# Side-chain recognition between a nanobody and a DUF2750 protein

The target was a DUF2750 domain-containing protein from Alteromonadaceae: MTNKNDVIAQSDPQSRYLFFMQSAVDHQEIWILNDSDGCVMFNTDDEDCVPVWPSQEHAQAWAVDEWQDCEAKSIELKVWLERWTRGLEGDELAVVVFPNIEQEGYVMDPEELDAALRKKMNKQQSR

The starting binder was a 113-residue nanobody: QVQLQESGGGLVQPGGSLRLSCAASGTLAQIPLLGWYRQAPGKERELVASIFMRGSTEYAESVEGRFTISRDNVKNTLYLQMNSLKPEDTAMYYCRDDDALSWGQGTQVTVSS

The site combined a helical stretch of the target, bearing R83, W84, R86, G87, L88 and D91, with neighboring strands and loops carrying N34, C39, M41, D48, K73 and L93. The nanobody's CDR2 lay against the helical stretch and nearby hydrophobic residues, CDR1 reached toward target N34, and CDR3 offered acidic side chains to target K73 and R83.

All structures and binding effects were computed, reflecting how a structure prediction model judged each interface, and none was measured. Each mutant was compared with the parent, the best design up to that point. Numbering is sequential along each chain, without antibody conventions, and residues belong to the binder unless marked as the target's.

## G55S and D97Y

Introducing G55S and D97Y gave looser predicted binding. In CDR2, S55 gained a backbone hydrogen bond to target D91, but neighboring F52 lost its packing on that residue and R54 left target M41. In CDR3, D97 had only grazed target K73, and tyrosine found no lasting partner. The lost packing may have outweighed the new bond.

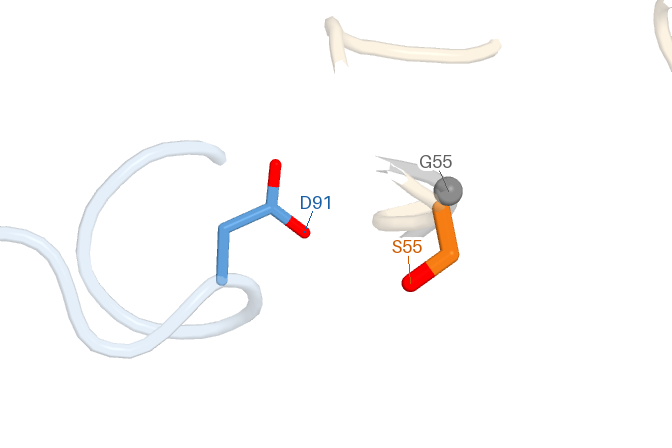
G55S beside target D91, with the old side chain gray, the new one orange and target residues blue. The close-ups each come from a single predicted structure, whose polar contacts are dashed; the text follows the consensus of the predictions, so the two can differ.

## R54K and G55P

When the binder carried R54K and G55P, its predicted affinity fell. Lysine reproduced arginine's contacts, including the salt bridge to target D48, and proline, like glycine, only brushed target D91. M53 slipped off target W84, perhaps because proline constrained the loop.

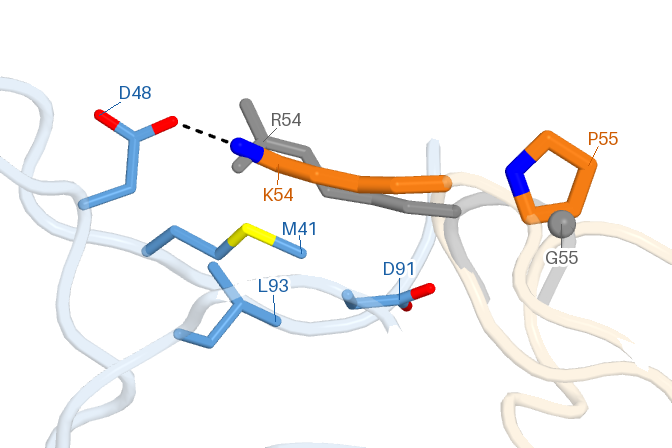
R54K and G55P with target M41, D48, D91 and L93.

## R54D and E58F

Swapping in R54D and E58F produced a far weaker predicted binder, with no reliable pose. These CDR2 residues had formed salt bridges, R54 with target D48 and E58 with target R86. Neither replacement could do so, and aspartate probably faced repulsion from target D48 and D91.

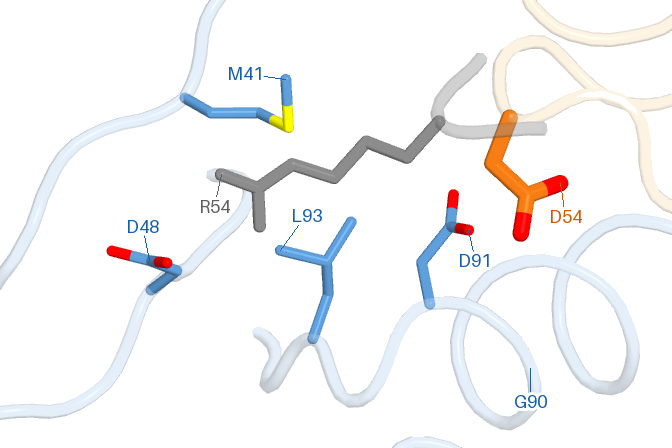
R54D with target M41, D48, D91 and L93.

## Q30L and M53K

Q30L with M53K amounted to a large downgrade in predicted binding, and the complex could not be modelled with confidence. In CDR1, Q30 had hydrogen-bonded to the backbone of target D35, which a leucine side chain cannot do. M53 had rested on target C39, M41, W84 and L93, a hydrophobic patch likely to disfavor a charge.

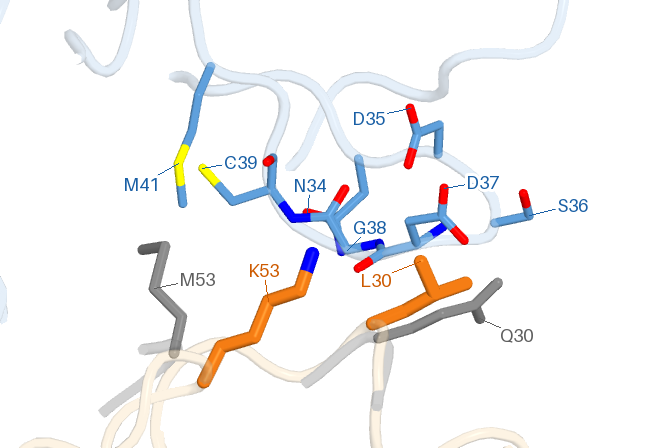
M53K and Q30L, laid onto the parent's pose, near target N34, D35, C39 and M41.

## P32Y and S56K

With P32Y and S56K introduced, predicted binding was far looser and the placement uncertain. P32 in CDR1 had packed on target W84, while S56 in CDR2 had hydrogen-bonded to target G87 and D91. Both replacements were much larger, so crowding was a plausible cause.

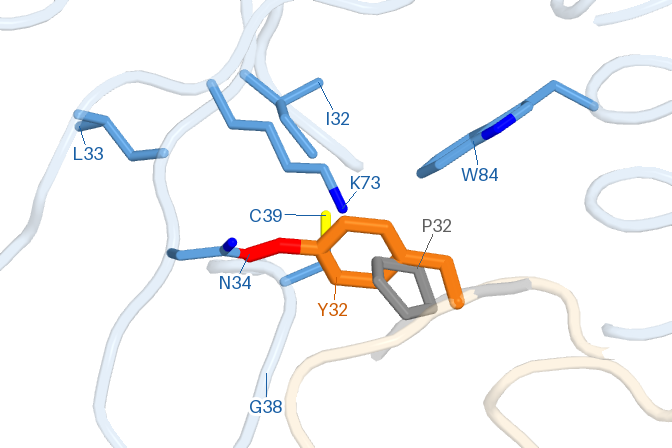
P32Y with target N34, C39, K73 and W84.

## F52L and D99T

In the mutant carrying F52L and D99T, predicted affinity dropped sharply. The F52 ring in CDR2 had covered target W84, G87, L88 and D91, whereas leucine reached only G90 and D91. In CDR3, threonine packed on target K73, I75 and W84 but gave up the salt bridge to K73. Added packing elsewhere apparently did not compensate.

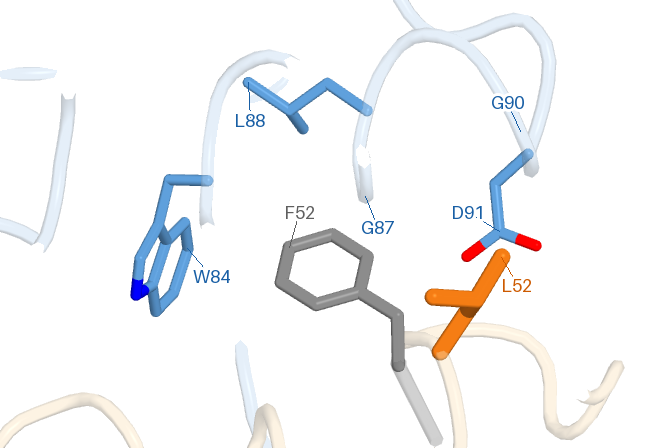
F52L with target W84, G87, L88, G90 and D91.

## L33F and F52I

Exchanging in L33F and F52I left a much weaker predicted binder. F33 extended CDR1's packing from target R83 to W84 and G87, but I52 withdrew to target G90 and D91. Framework residues Y37 and L47 also lost target R83. A ring supplied from CDR1 seemed a poor replacement for the one in CDR2.

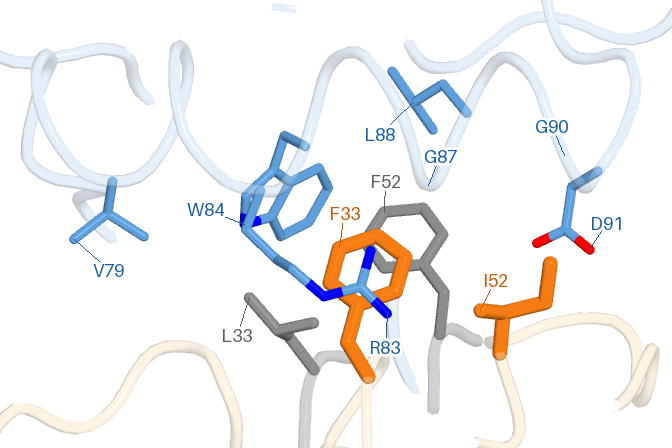
F52I and L33F with target R83, W84, G87, L88 and D91.

## L34P and F52L

L34P with F52L was a major setback for predicted binding. Position 34 in CDR1 only skimmed target R83 with either side chain. L52 again abandoned target W84, G87 and L88, and the recurrence pointed toward the missing ring, although proline may also have strained CDR1.

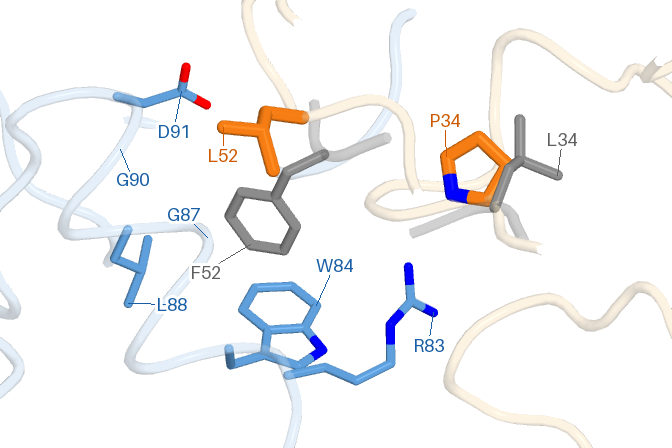
F52L and L34P with target R83, W84, G87, L88 and D91.

## L34I and L101H

Introducing L34I and L101H gave tighter predicted binding, and this mutant became the parent. I34 lost leucine's marginal touch on target R83, and position 101 in CDR3 had no persistent target contact before or after. Direct contacts did not explain the gain.

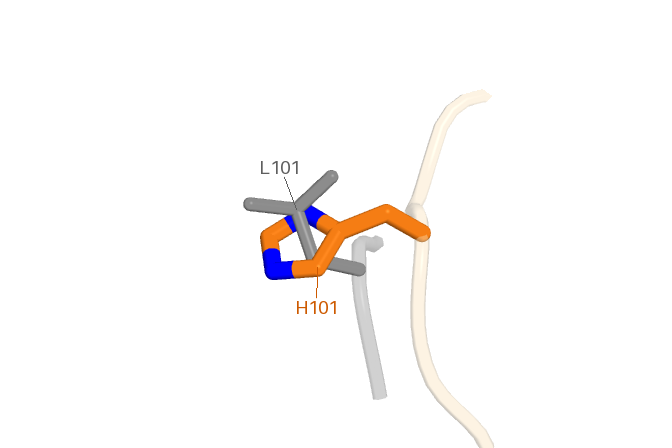
L101H, with no target residue close enough to be drawn.

## G55V and D97H

When the new parent received G55V and D97H, its predicted affinity declined. Valine kept the backbone hydrogen bond to target D91 that G55 made in this parent, while histidine lost the faint contact with target K73. F52, M53 and R54 each shed some packing, suggesting that CDR2 had shifted.

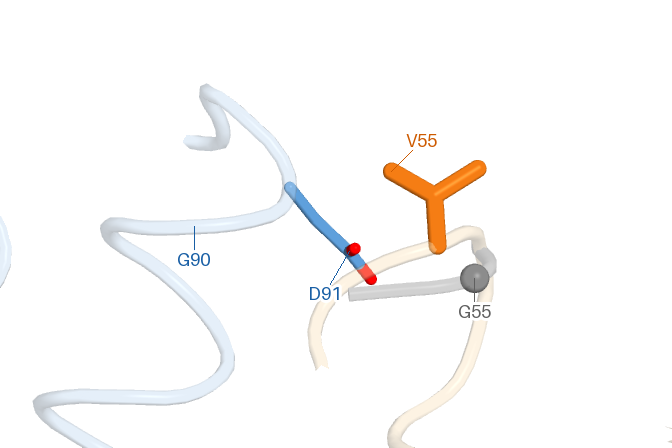
G55V with target G90 and D91.

## F52W and S56R

Swapping in F52W and S56R made a far weaker predicted binder. Tryptophan retained target W84 and G87 but lost L88 and D91. R56 formed a salt bridge with target D91, yet positions 54, 55 and 56 no longer bonded to it through the backbone. The added bulk may have displaced the loop.

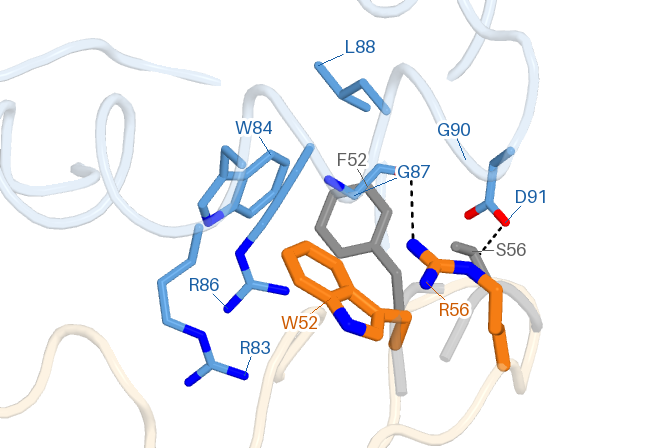
F52W and S56R with target W84, G87, L88, G90 and D91.

## F52D and G55Q

F52D with G55Q was a severe downgrade in predicted binding and yielded no dependable pose. Glutamine replaced a glycine whose backbone had bonded to target D91. Aspartate, probably the greater problem, put a negative charge where the ring had met target W84, L88 and the acidic D91.

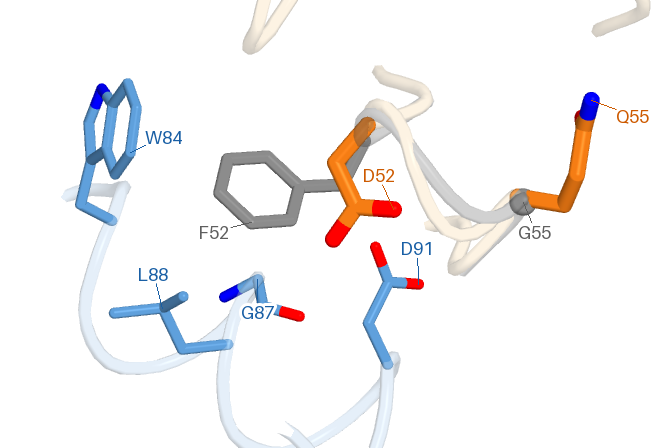
F52D and G55Q, laid onto the parent's pose, near target W84, G87, L88 and D91.

## L33M and R54H

With L33M and R54H introduced, predicted binding loosened greatly. Methionine kept target R83 and added W84. Histidine, shorter than arginine and mostly neutral, held target M41 and D91 but lost L93 and the D48 salt bridge, the likelier source of the decline.

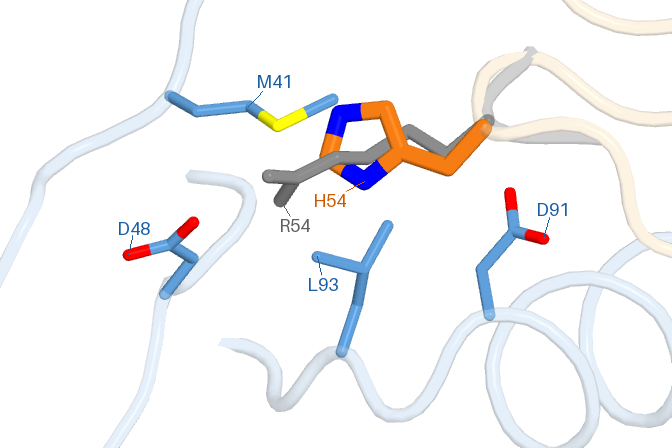
R54H with target M41, D48, D91 and L93.

## Q30N and F52Y

In the binder bearing Q30N and F52Y, predicted affinity fell steeply. The shorter N30 kept its backbone bond to target N34 but no longer reached D35 or S36. Y52 packed only on target G87, suggesting that even an added hydroxyl could unseat the ring.

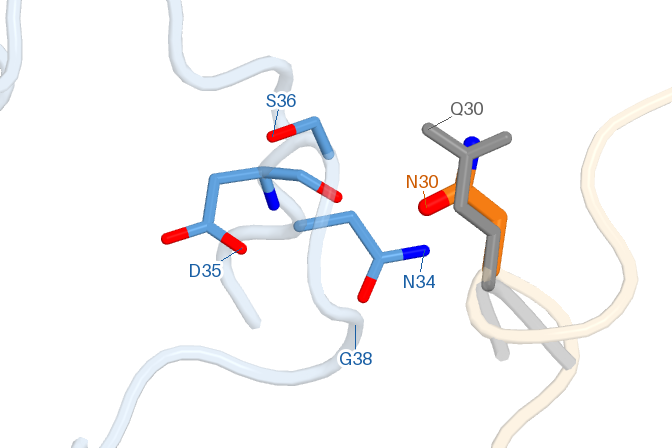
Q30N with target N34, D35, S36 and G38.

## P32Q and G55R

Exchanging in P32Q and G55R yielded a stronger predicted binder, which became the parent. Proline had packed only on target W84, whereas glutamine kept that contact, added C39 and hydrogen-bonded to N34 and K73. Q30 also gained a backbone bond to target K73. R55 simply preserved the backbone bond to target D91, so the contacts suggested CDR1 as the source, although neither substitution was tested alone.

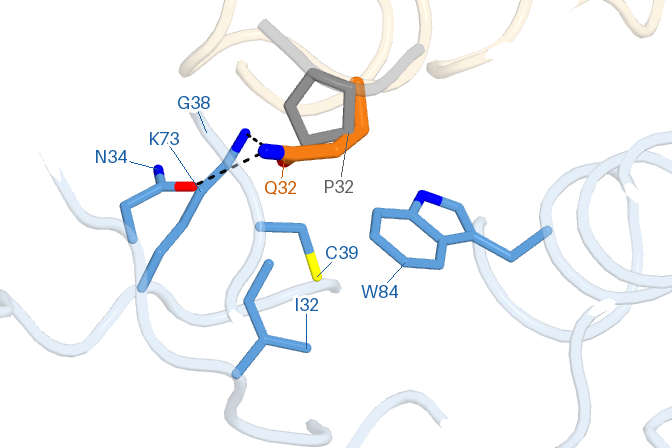
P32Q with target N34, C39, K73 and W84.

## F52L and S56E

F52L with S56E represented a large loss of predicted binding. Leucine this time held target W84 and G87 but missed L88 and D91. Glutamate kept serine's contacts while bringing a like charge close to target D91, and R54 lost its hold on that residue. Repulsion probably compounded the poorer packing.

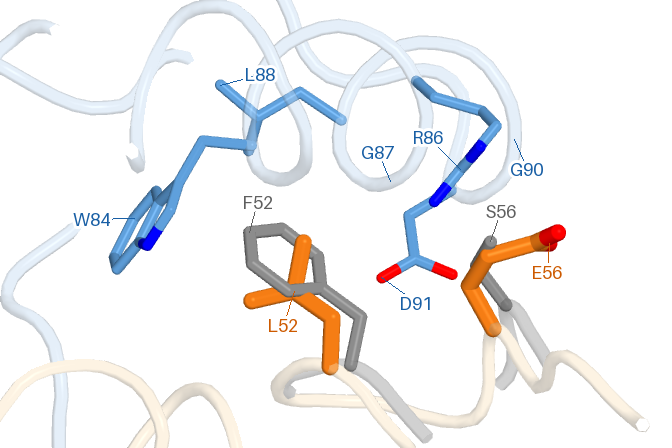
S56E and F52L with target W84, G87, L88, G90 and D91.

## A29S and H101G

Introducing A29S and H101G left predicted binding about steady, and the parent was retained. In CDR1, serine gained a hydrogen bond to the backbone of target S36. Glycine gave up the packing and hydrogen bond that H101 by now made with target E76. The effects may have cancelled, or both may have been small.

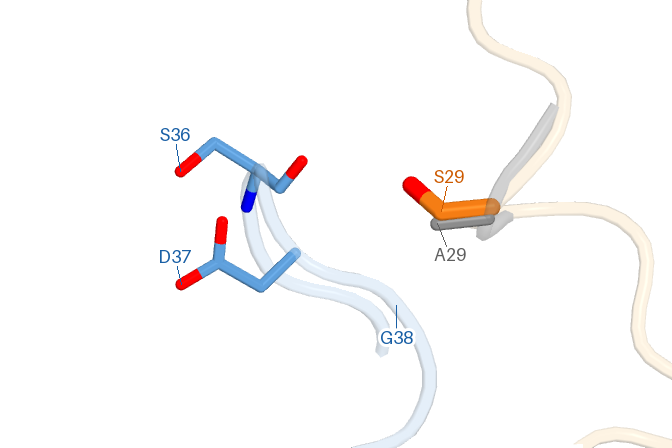
A29S with target S36, D37 and G38.

## F52A and D98R

When the binder carried F52A and D98R, its predicted affinity plunged and no trustworthy pose emerged. Alanine removed the ring from target W84 and L88. In CDR3, D98 had formed a salt bridge with target R83, which arginine would be expected to repel.

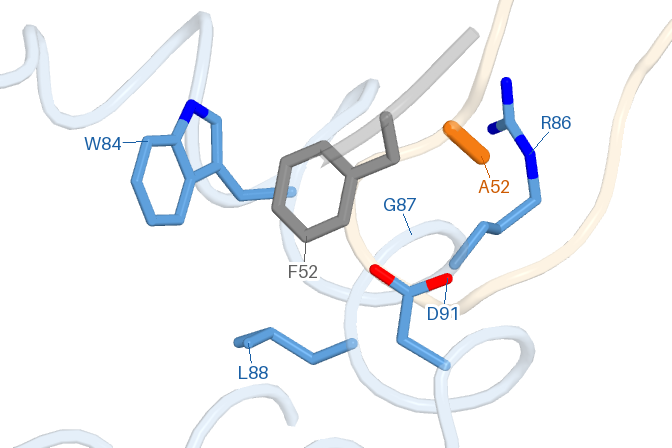
F52A, laid onto the parent's pose, near target W84, G87, L88 and D91.

## S50T and D99W

Swapping in S50T and D99W gave a much weaker predicted binder. In CDR2, threonine failed to keep serine's hydrogen bond to target R83. D99 had made a salt bridge with target K73, hydrogen-bonded to W84 and packed on I75, but tryptophan merely rested on K73. H101 also lost target E76. Bulk seemed unable to replace these polar pairings.

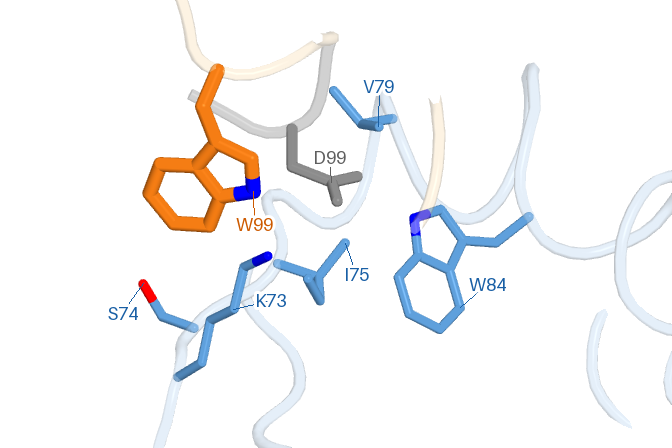
D99W with target K73, I75, V79 and W84.

## What the target favored

The best design carried P32Q, L34I, G55R and L101H, and was predicted to bind far better than the start, with a confidently modelled interface: QVQLQESGGGLVQPGGSLRLSCAASGTLAQIQLIGWYRQAPGKERELVASIFMRRSTEYAESVEGRFTISRDNVKNTLYLQMNSLKPEDTAMYYCRDDDAHSWGQGTQVTVSS

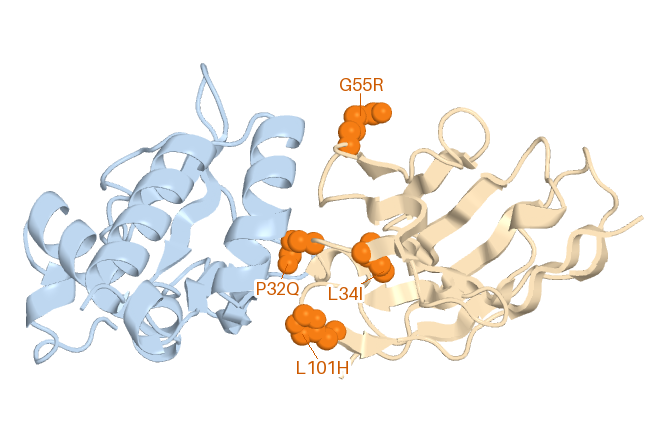
The final complex, with the target pale blue, the binder pale orange and side chains that differ from the start as orange spheres.

Because substitutions came in pairs, preferences at single positions remained inferences. The predictions favored a hydrophobic center in CDR2, with phenylalanine at 52 on target W84, G87 and L88, and methionine at 53 on target C39, M41, W84 and L93. Every mutant that replaced F52 fared far worse, whether the replacement was aliphatic, aromatic or charged.

Around that center, the predictions favored complementary charges: R54 for target D48, E58 for target R86, D98 for target R83 and D99 for target K73. They also favored small serines at 50 and 56, CDR2 backbone bonds to target D91, and glutamines at 30 and 32 for hydrogen bonding around target N34, D35 and K73. Position 55 accommodated arginine, and H101 appeared dispensable. The changes to avoid were charge in the hydrophobic center, acidic side chains near target D48 and D91, a basic one facing target R83, and extra bulk at 56 or 99.